# Designing a minibinder against a Mycoplasmopsis thioredoxin domain

A tryptophan in a surface loop is the landmark of this site, offering a broad aromatic face among charged, polar and aliphatic neighbours. The target is a thioredoxin domain-containing protein from Mycoplasmopsis, and the sequence may cover just one domain of it.

Target: MKEVIWKEIEPIIYNEHNKDTIYFLEFISKWNQEWKVMNKIIQKVEEYFKNNNKVVFLQIDADESSLFNNLNSNFEVIRIPTHIIMVNKKIIFKGYDNYPKEIFIDVITNILN

Starting binder, 92 residues: SVLDELEKLLDKLEKLVKKKDLKAVKKAIKIIKKKLDKALDKVLKQIKKAKKENPEAPESPEAKKVRKLRERFTDIQKEDYDVQQEIEEEEQ

In silico complex, binder last:
Amino acid sequence: MKEVIWKEIEPIIYNEHNKDTIYFLEFISKWNQEWKVMNKIIQKVEEYFKNNNKVVFLQIDADESSLFNNLNSNFEVIRIPTHIIMVNKKIIFKGYDNYPKEIFIDVITNILN
Amino acid sequence: SVLDELEKLLDKLEKLVKKKDLKAVKKAIKIIKKKLDKALDKVLKQIKKAKKENPEAPESPEAKKVRKLRERFTDIQKEDYDVQQEIEEEEQ
């Protein structure tokens, strides 16, 4: 999963040129290792979509982002990890803790259809 | 109050981290996380309702207190992470 800096990737995600790109955003931290279990699951989801360049997976340090614990943010990054799937500037899925890969695959596939 | 209880739990957690009592810290983090998440869910519901009625609504005193407690909890967890790194380095 590609590691990115939120301030650098945010304008790209919101760019009209990328409106059809599905972004899977994984918010993590160094001080909380609970995200590592989910990271392995998300790698399997990334592998499932490896031949589809419209599906992009990004890992973001929540503390660096200034989004962590920001109760006024629509992302609501209140736990580590936070899983966000978005397209066309709209959050489609927001989840915390553990999910099986099939949940993420279903959400992304429904957007692609 | 639940918020007063959380402050006392955070005081205790901070002491456990300084004592390097790793098992007690892990248990205390679990308990505090559960209670803070419940308090946060209540406050988030209130924030969303207030913003729907007035997008410029100021932060309530309760929302501010929950945010400050969560900031403190995060800071203590960062301190615990640093302690764990120190222990790993000493064991080499």
């Amino acid at each position: 999963m590609k590691e990115v800096i939120w301030k650098e990737i945010e304008p790209i995600i919101y760019n009209e040129h990328n409106k059809d790109t599905i972004y899977f955003l994984e918010f993590i931290s160094k001080w909380n290792q609970e995200w590592k279990v989910m990271n392995k699951i998300i790698q399997k989801v990334e592998e499932y979509f490896k031949n589809n360049n419209k599906v992009v997976f990004l890992q973001i340090d929540a503390d660096e982002s200034s989004l962590f614990n920001n109760l006024n943010s629509n992302f609501e990054v209140i736990r580590i990890p936070t899983h966000i799937i978005m397209v066309n500037k709209k959050i489609i899925f927001k989840g915390y803790d553990n999910y099986p890969k099939e949940i993420f695959i279903d959400v992304i596939t429904n957007i692609l259809n | 109050s639940v918020l007063d209880e959380l402050e006392k739990l955070l005081d205790k957690l901070e002491k456990l981290v300084k004592k390097k009592d790793l098992k007690a810290v892990k248990k205390a983090i679990k308990i505090i996380k559960k209670k803070l998440d419940k308090a946060l869910d209540k406050v988030l519901k209130q924030i969303k309702k207030a913003k729907k009625e007035n997008p410029e609504a100021p932060e309530s005193p309760e929302a501010k207190k929950v945010r400050k407690l969560r900031e403190r909890f995060t800071d203590i967890q960062k301190e615990d992470y640093d302690v764990q790194q120190e222990i790993e380095e000493e064991e080499q």

All structures and binding outcomes here are computer predictions, not measurements.

The binder presents two helices. Helix 2 runs past the target's L71, E76, I78 and R79, while helix 3 meets its K30, W31, D63, F68 and N69. Each candidate is built on the best design so far and compared with it.

## Candidate 1: K33W/Q77I

Evaluating K33W/Q77I gives poorer predicted binding. Originally, the binder's K33 on helix 2 sits near the like-charged target R79, and its Q77 on helix 3 rests against target W31. Both replacements are more hydrophobic, but the variant has no reliable docked position, so we cannot tell which is responsible.

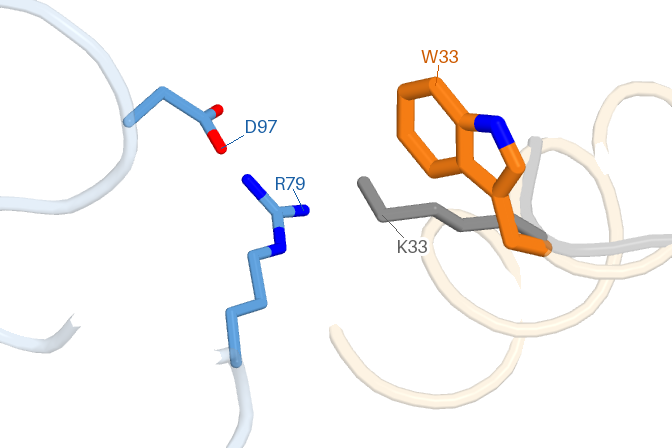
K33W overlaid on the earlier pose near target R79 and D97, with the old side chain gray, the new one orange and target residues blue. Dashes in these pictures mark polar contacts in a single prediction; the text goes by what most predictions agree on, which may be fewer bonds.

## Candidate 2: K78L

K78L seems to diminish predicted affinity. The binder's K78, on helix 3, does two jobs: it lies against target W31 and forms a salt bridge with target D63. With leucine, the model cannot place the binder confidently. Leucine offers a nonpolar surface but no charge, so losing the ion pair is a plausible cause.

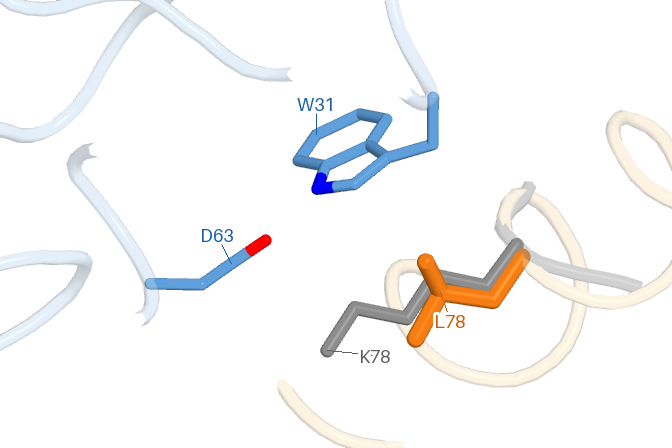
K78L overlaid on the earlier pose, with target W31 and D63.

## Candidate 3: Q77V/Y81E

According to the structural model, Q77V/Y81E decreases binding. The binder's Q77 and Y81 both touch target W31, and Y81 also leans on target K30. No dependable pose emerges for the variant. A short valine and a charged glutamate may cover the tryptophan less well, though their effects are not separated.

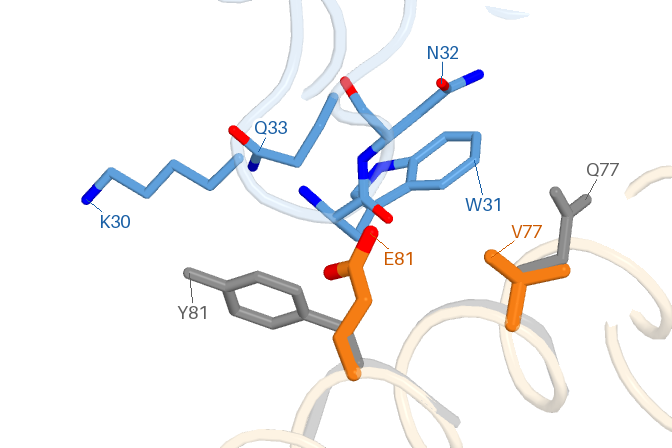
Q77V/Y81E overlaid on the earlier pose, with target K30, W31, N32 and Q33.

## Candidate 4: R70K/Y81M

Carrying R70K/Y81M, the binder is predicted to bind less well. Its R70, on helix 3, hydrogen-bonds to target N69 and the backbone of target I78. Lysine keeps the charge with fewer hydrogen-bonding options, while methionine removes the ring beside target W31. The docking is uncertain, and either substitution could be the cause.

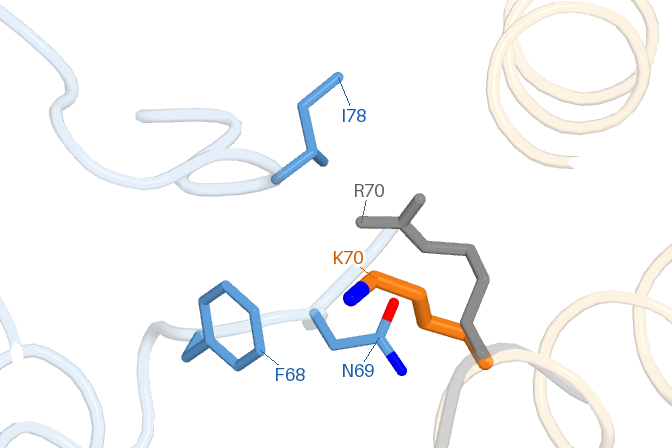
R70K overlaid on the earlier pose, with target F68, N69 and I78.

## Candidate 5: R70N

For R70N, computed affinity rises greatly. Asparagine keeps the hydrogen bond and packing with target N69 but gives up the bond to the target's I78 backbone. On helix 2, L44 gains contact with target E76, L40 leaves target L71, and K48 nears the like-charged target K94. A compact polar residue may let the helices seat better than a long cationic one does. R70N is carried forward.

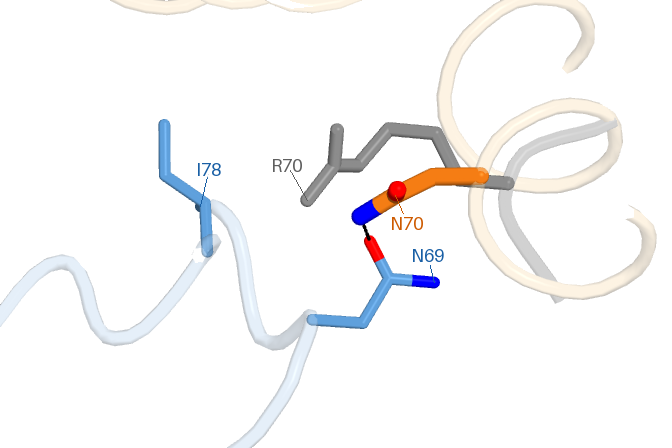
R70N with target N69 and I78.

## Candidate 6: V2I/T74I

With V2I/T74I installed, the binder is expected to bind about equally well. Its position 2, on helix 1, has no lasting target contact in either form. On helix 3, isoleucine keeps threonine's packing against target W31 and F68 and adds target N69. An extra contact need not bring a gain, and neither substitution is kept.

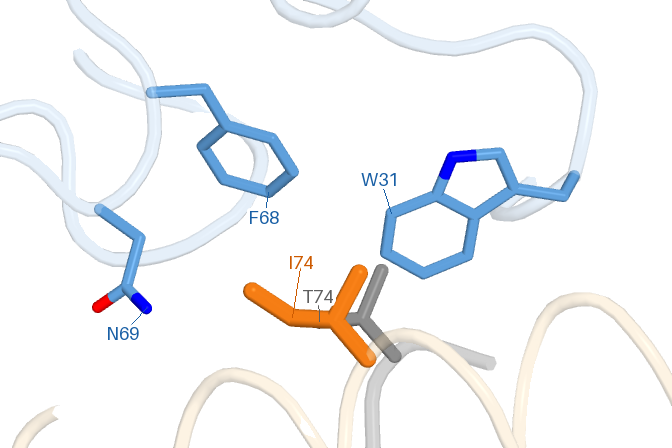
T74I with target W31, F68 and N69.

## Candidate 7: K48D/K51L

Evaluating K48D/K51L gives much poorer predicted binding. The binder's K48, on helix 2, forms a salt bridge with target E76, and aspartate puts a negative charge beside that same glutamate. Leucine at 51 loses lysine's faint contact with target N72. Charge repulsion is an appealing explanation, but the substitutions are tested only together.

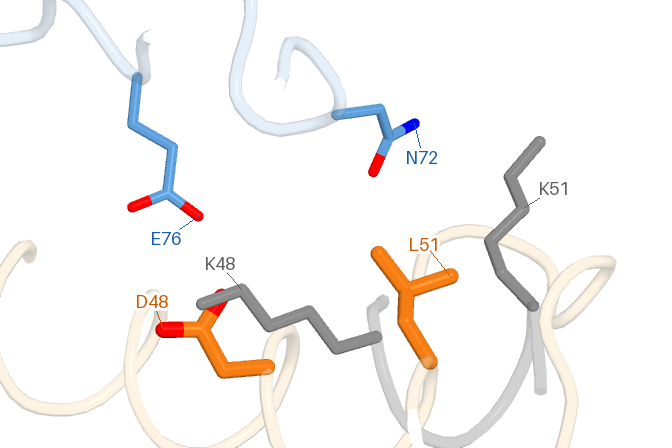
K48D/K51L with target N72 and E76.

## Candidate 8: D41N/T74I

D41N/T74I seems to enhance predicted affinity. The binder's I74 again touches target W31, F68 and N69. On helix 2, D41 has a salt bridge with target R79, whereas N41 has no steady partner, and K51 gains a hydrogen bond to the target's N72 backbone.

T74I makes little difference in candidate 6, which hints at D41N or the combination as the source, although the contacts do not explain why giving up a salt bridge would help. Both are carried forward.

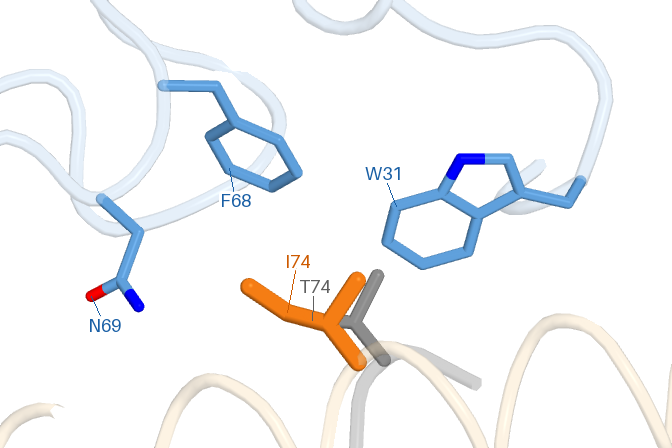
T74I with target W31, F68 and N69.

## Candidate 9: Q46E/D82E

According to the structural model, Q46E/D82E leaves binding essentially unaffected. The binder's positions 46 and 82 lie on helices 2 and 3, but neither engages the target steadily before or after. The added charge appears to be tolerated there, and the pair is not kept.

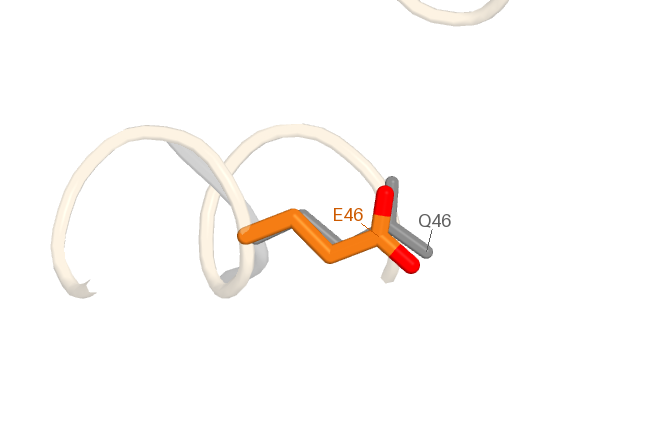
Q46E, with no target residue close enough to draw.

## Candidate 10: V2I

Carrying V2I alone, the binder is about unchanged in predicted binding. The extra carbon on helix 1 creates no persistent target contact, in keeping with candidate 6. The best design so far retains valine.

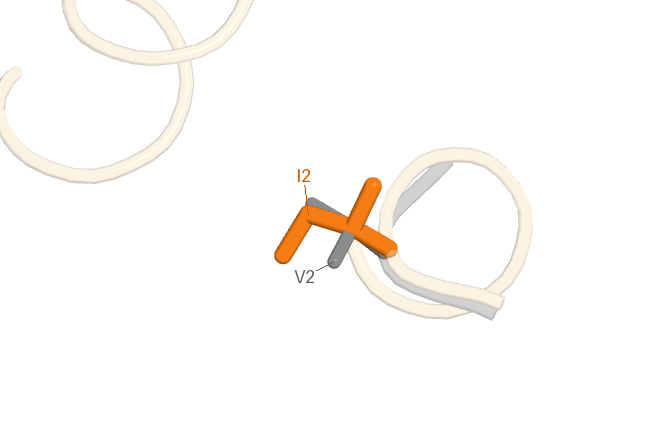
V2I, with no target residue near enough to show.

## Candidate 11: I74V/K78E

For I74V/K78E, computed affinity falls sharply. Valine still touches target W31 and F68 but no longer reaches N69, and the binder's R67 loses contact with target L71. Glutamate packs against target W31 and even hydrogen-bonds to it, yet it faces target D63 with a like charge. Losing that salt bridge may matter, as in candidate 2, though valine could share the cost.

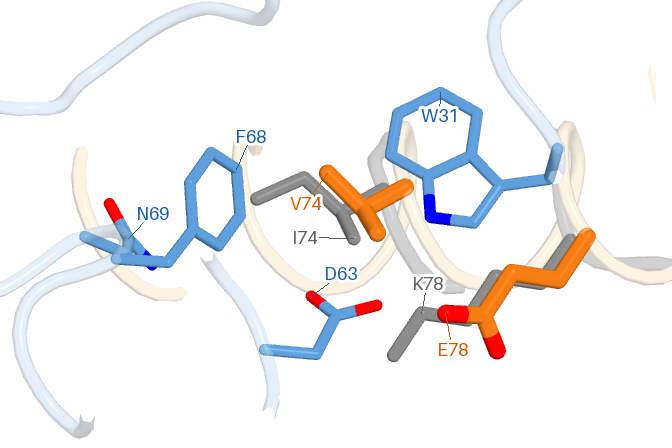
I74V/K78E with target W31, D63, F68 and N69.

## Candidate 12: I32V/L40I

With I32V/L40I installed, the binder is expected to bind better. Both positions are on helix 2: residue 32 has no regular target contact, and residue 40 packs against target I78 in either form.

The contact changes appear nearby. The binder's D37 gains a hydrogen bond and packing with target Y96, while its K33 loses a salt bridge to target E34 and its L44 leaves target I78. Altered side-chain shape may shift the helix subtly, but neither substitution can be credited alone. Both are carried forward.

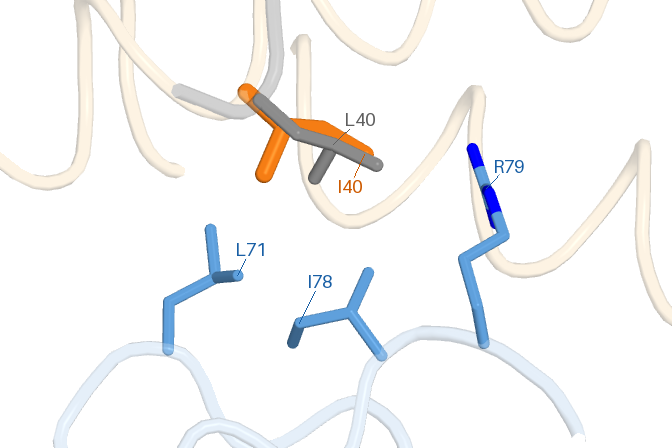
L40I with target L71, I78 and R79.

## Candidate 13: L44Q/E71L

Evaluating L44Q/E71L gives far weaker predicted binding. The binder's L44 rests on target L71 and E76, whereas glutamine only grazes target I78 and Y96. Binder position 71, on helix 3, just brushes target N69 either way. The binder's I47 also loses target L71, and its D37 loses target Y96. A polar amide probably suits this hydrophobic patch poorly, although L44Q is not isolated.

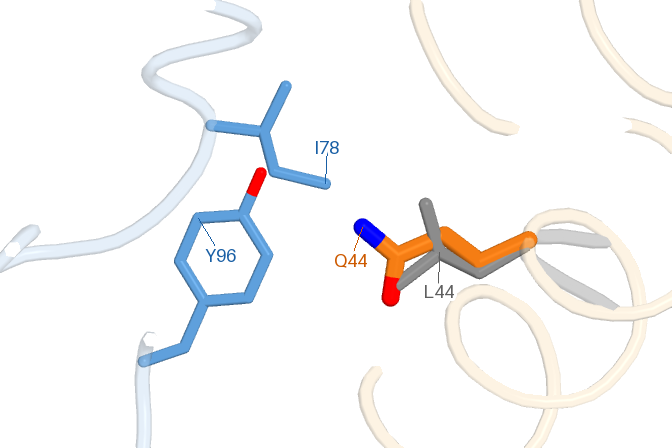
L44Q with target I78 and Y96, the old binder overlaid on the new pose.

## Candidate 14: K33Q/I47V

K33Q/I47V seems to lower predicted affinity. In the best design so far, K33 packs against target R79 and forms a salt bridge with target D97; glutamine keeps only the packing. Further along helix 2, valine makes only glancing contact with target L71 and N72, where isoleucine rests on L71. The binder's D37 also loses target Y96. Either substitution could contribute.

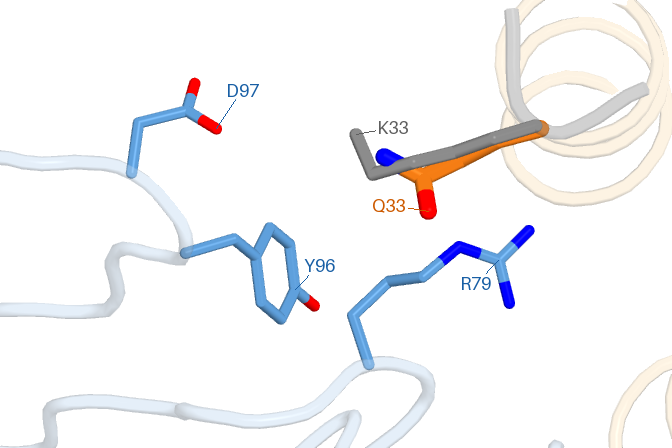
K33Q with target R79, Y96 and D97.

## Candidate 15: K33Q

According to the structural model, K33Q alone decreases binding. The salt bridge to target D97 again disappears, along with the contacts between binder D37 and target Y96. The lysine's charge may help hold this stretch of helix 2 in place. Since K33Q is enough to cause a decline, candidate 14 tells us little about I47V.

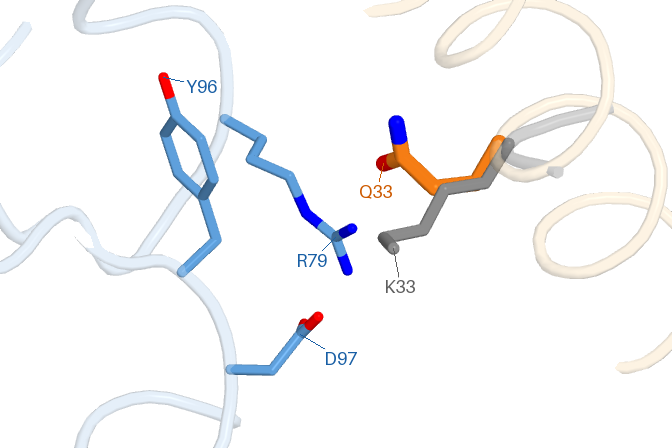
K33Q as a single substitution, with target R79, Y96 and D97.

## Candidate 16: K48E/K51L

Carrying K48E/K51L, the binder is severely impaired in predicted binding. Glutamate at 48 loses the salt bridge to target E76 and finds no steady partner. Leucine at 51 scarcely reaches target N72, and its side chain cannot donate lysine's hydrogen bond to that backbone. The binder's K33 and D37 also let go of target D97 and Y96, suggesting that the disturbance spreads along helix 2. As in candidate 7, the two substitutions cannot be disentangled.

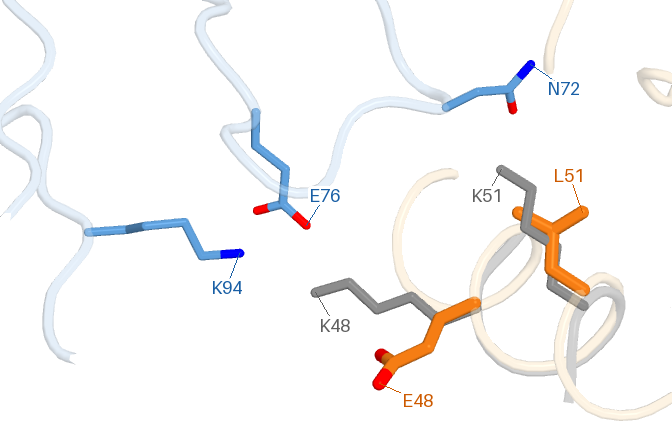
K48E/K51L with target N72, E76 and K94.

## Candidate 17: K51M/K78R

For K51M/K78R, computed affinity drops steeply. Arginine preserves the packing on target W31 and the salt bridge with target D63. Methionine loses the hydrogen bond to the target's N72 backbone, and the links from binder K33 and D37 to target D97 and Y96 vanish again. This points toward position 51, but a cost from the bulkier arginine cannot be excluded.

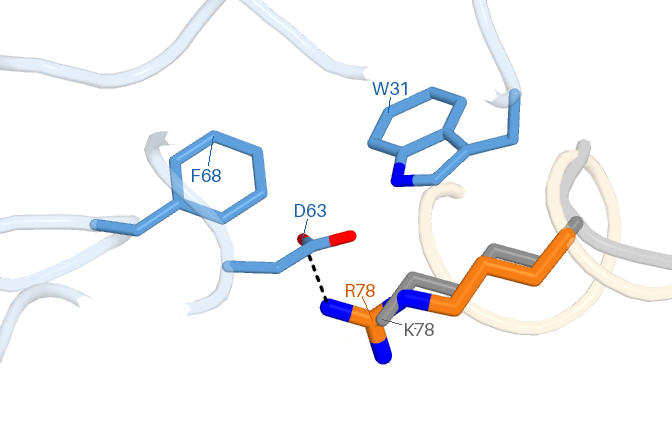
K78R with target W31, D63 and F68.

## The final design

The best design overall is candidate 12, carrying I32V/L40I/D41N/R70N/T74I. It is predicted to bind far better than the starting binder, with a confidently modelled interface.

Final binder: SVLDELEKLLDKLEKLVKKKDLKAVKKAIKIVKKKLDKAINKVLKQIKKAKKENPEAPESPEAKKVRKLNERFIDIQKEDYDVQQEIEEEEQ

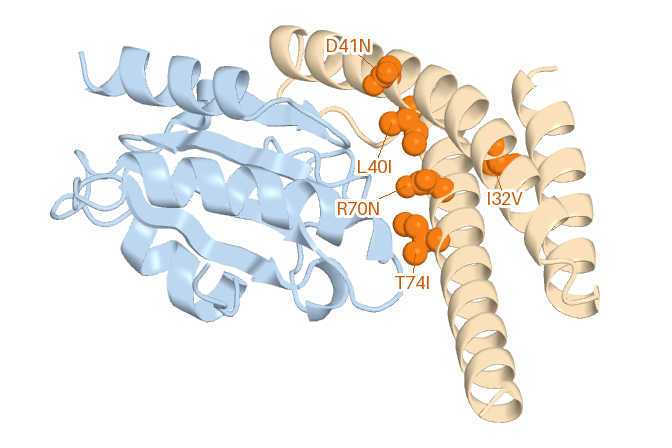
The final complex, with the target pale blue, the binder pale orange and side chains that differ from the start as orange spheres.

## What this target wants from a binder

On helix 3, the predictions favor a compact polar residue at 70, where asparagine hydrogen-bonds to target N69 and R79. This is the clearest gain from a single substitution. The binder's I74, Q77, K78 and Y81 cover target W31, with K78 also pairing with target D63. Threonine appears to serve about as well at 74 in candidate 6. The binder's R67 and F73 add packing on target L71 and R79, respectively, but are never varied.

On helix 2, the predictions favor aliphatic residues at 40, 44 and 47 against target I78 and L71, flanked by charged partners. The binder's K33 pairs with target D97, its D37 with R79 and Y96, its K48 with E76, and its K51 with the N72 backbone.

The predictions argue most directly against neutral replacements such as K33Q and K78L. Evidence from paired substitutions also discourages acids at 48 or 78, nonpolar residues at 51, a polar residue at 44, and the tested replacements of Q77 and Y81. The changes tried at binder positions 2, 46 and 82, which lack steady target contacts, make little predicted difference.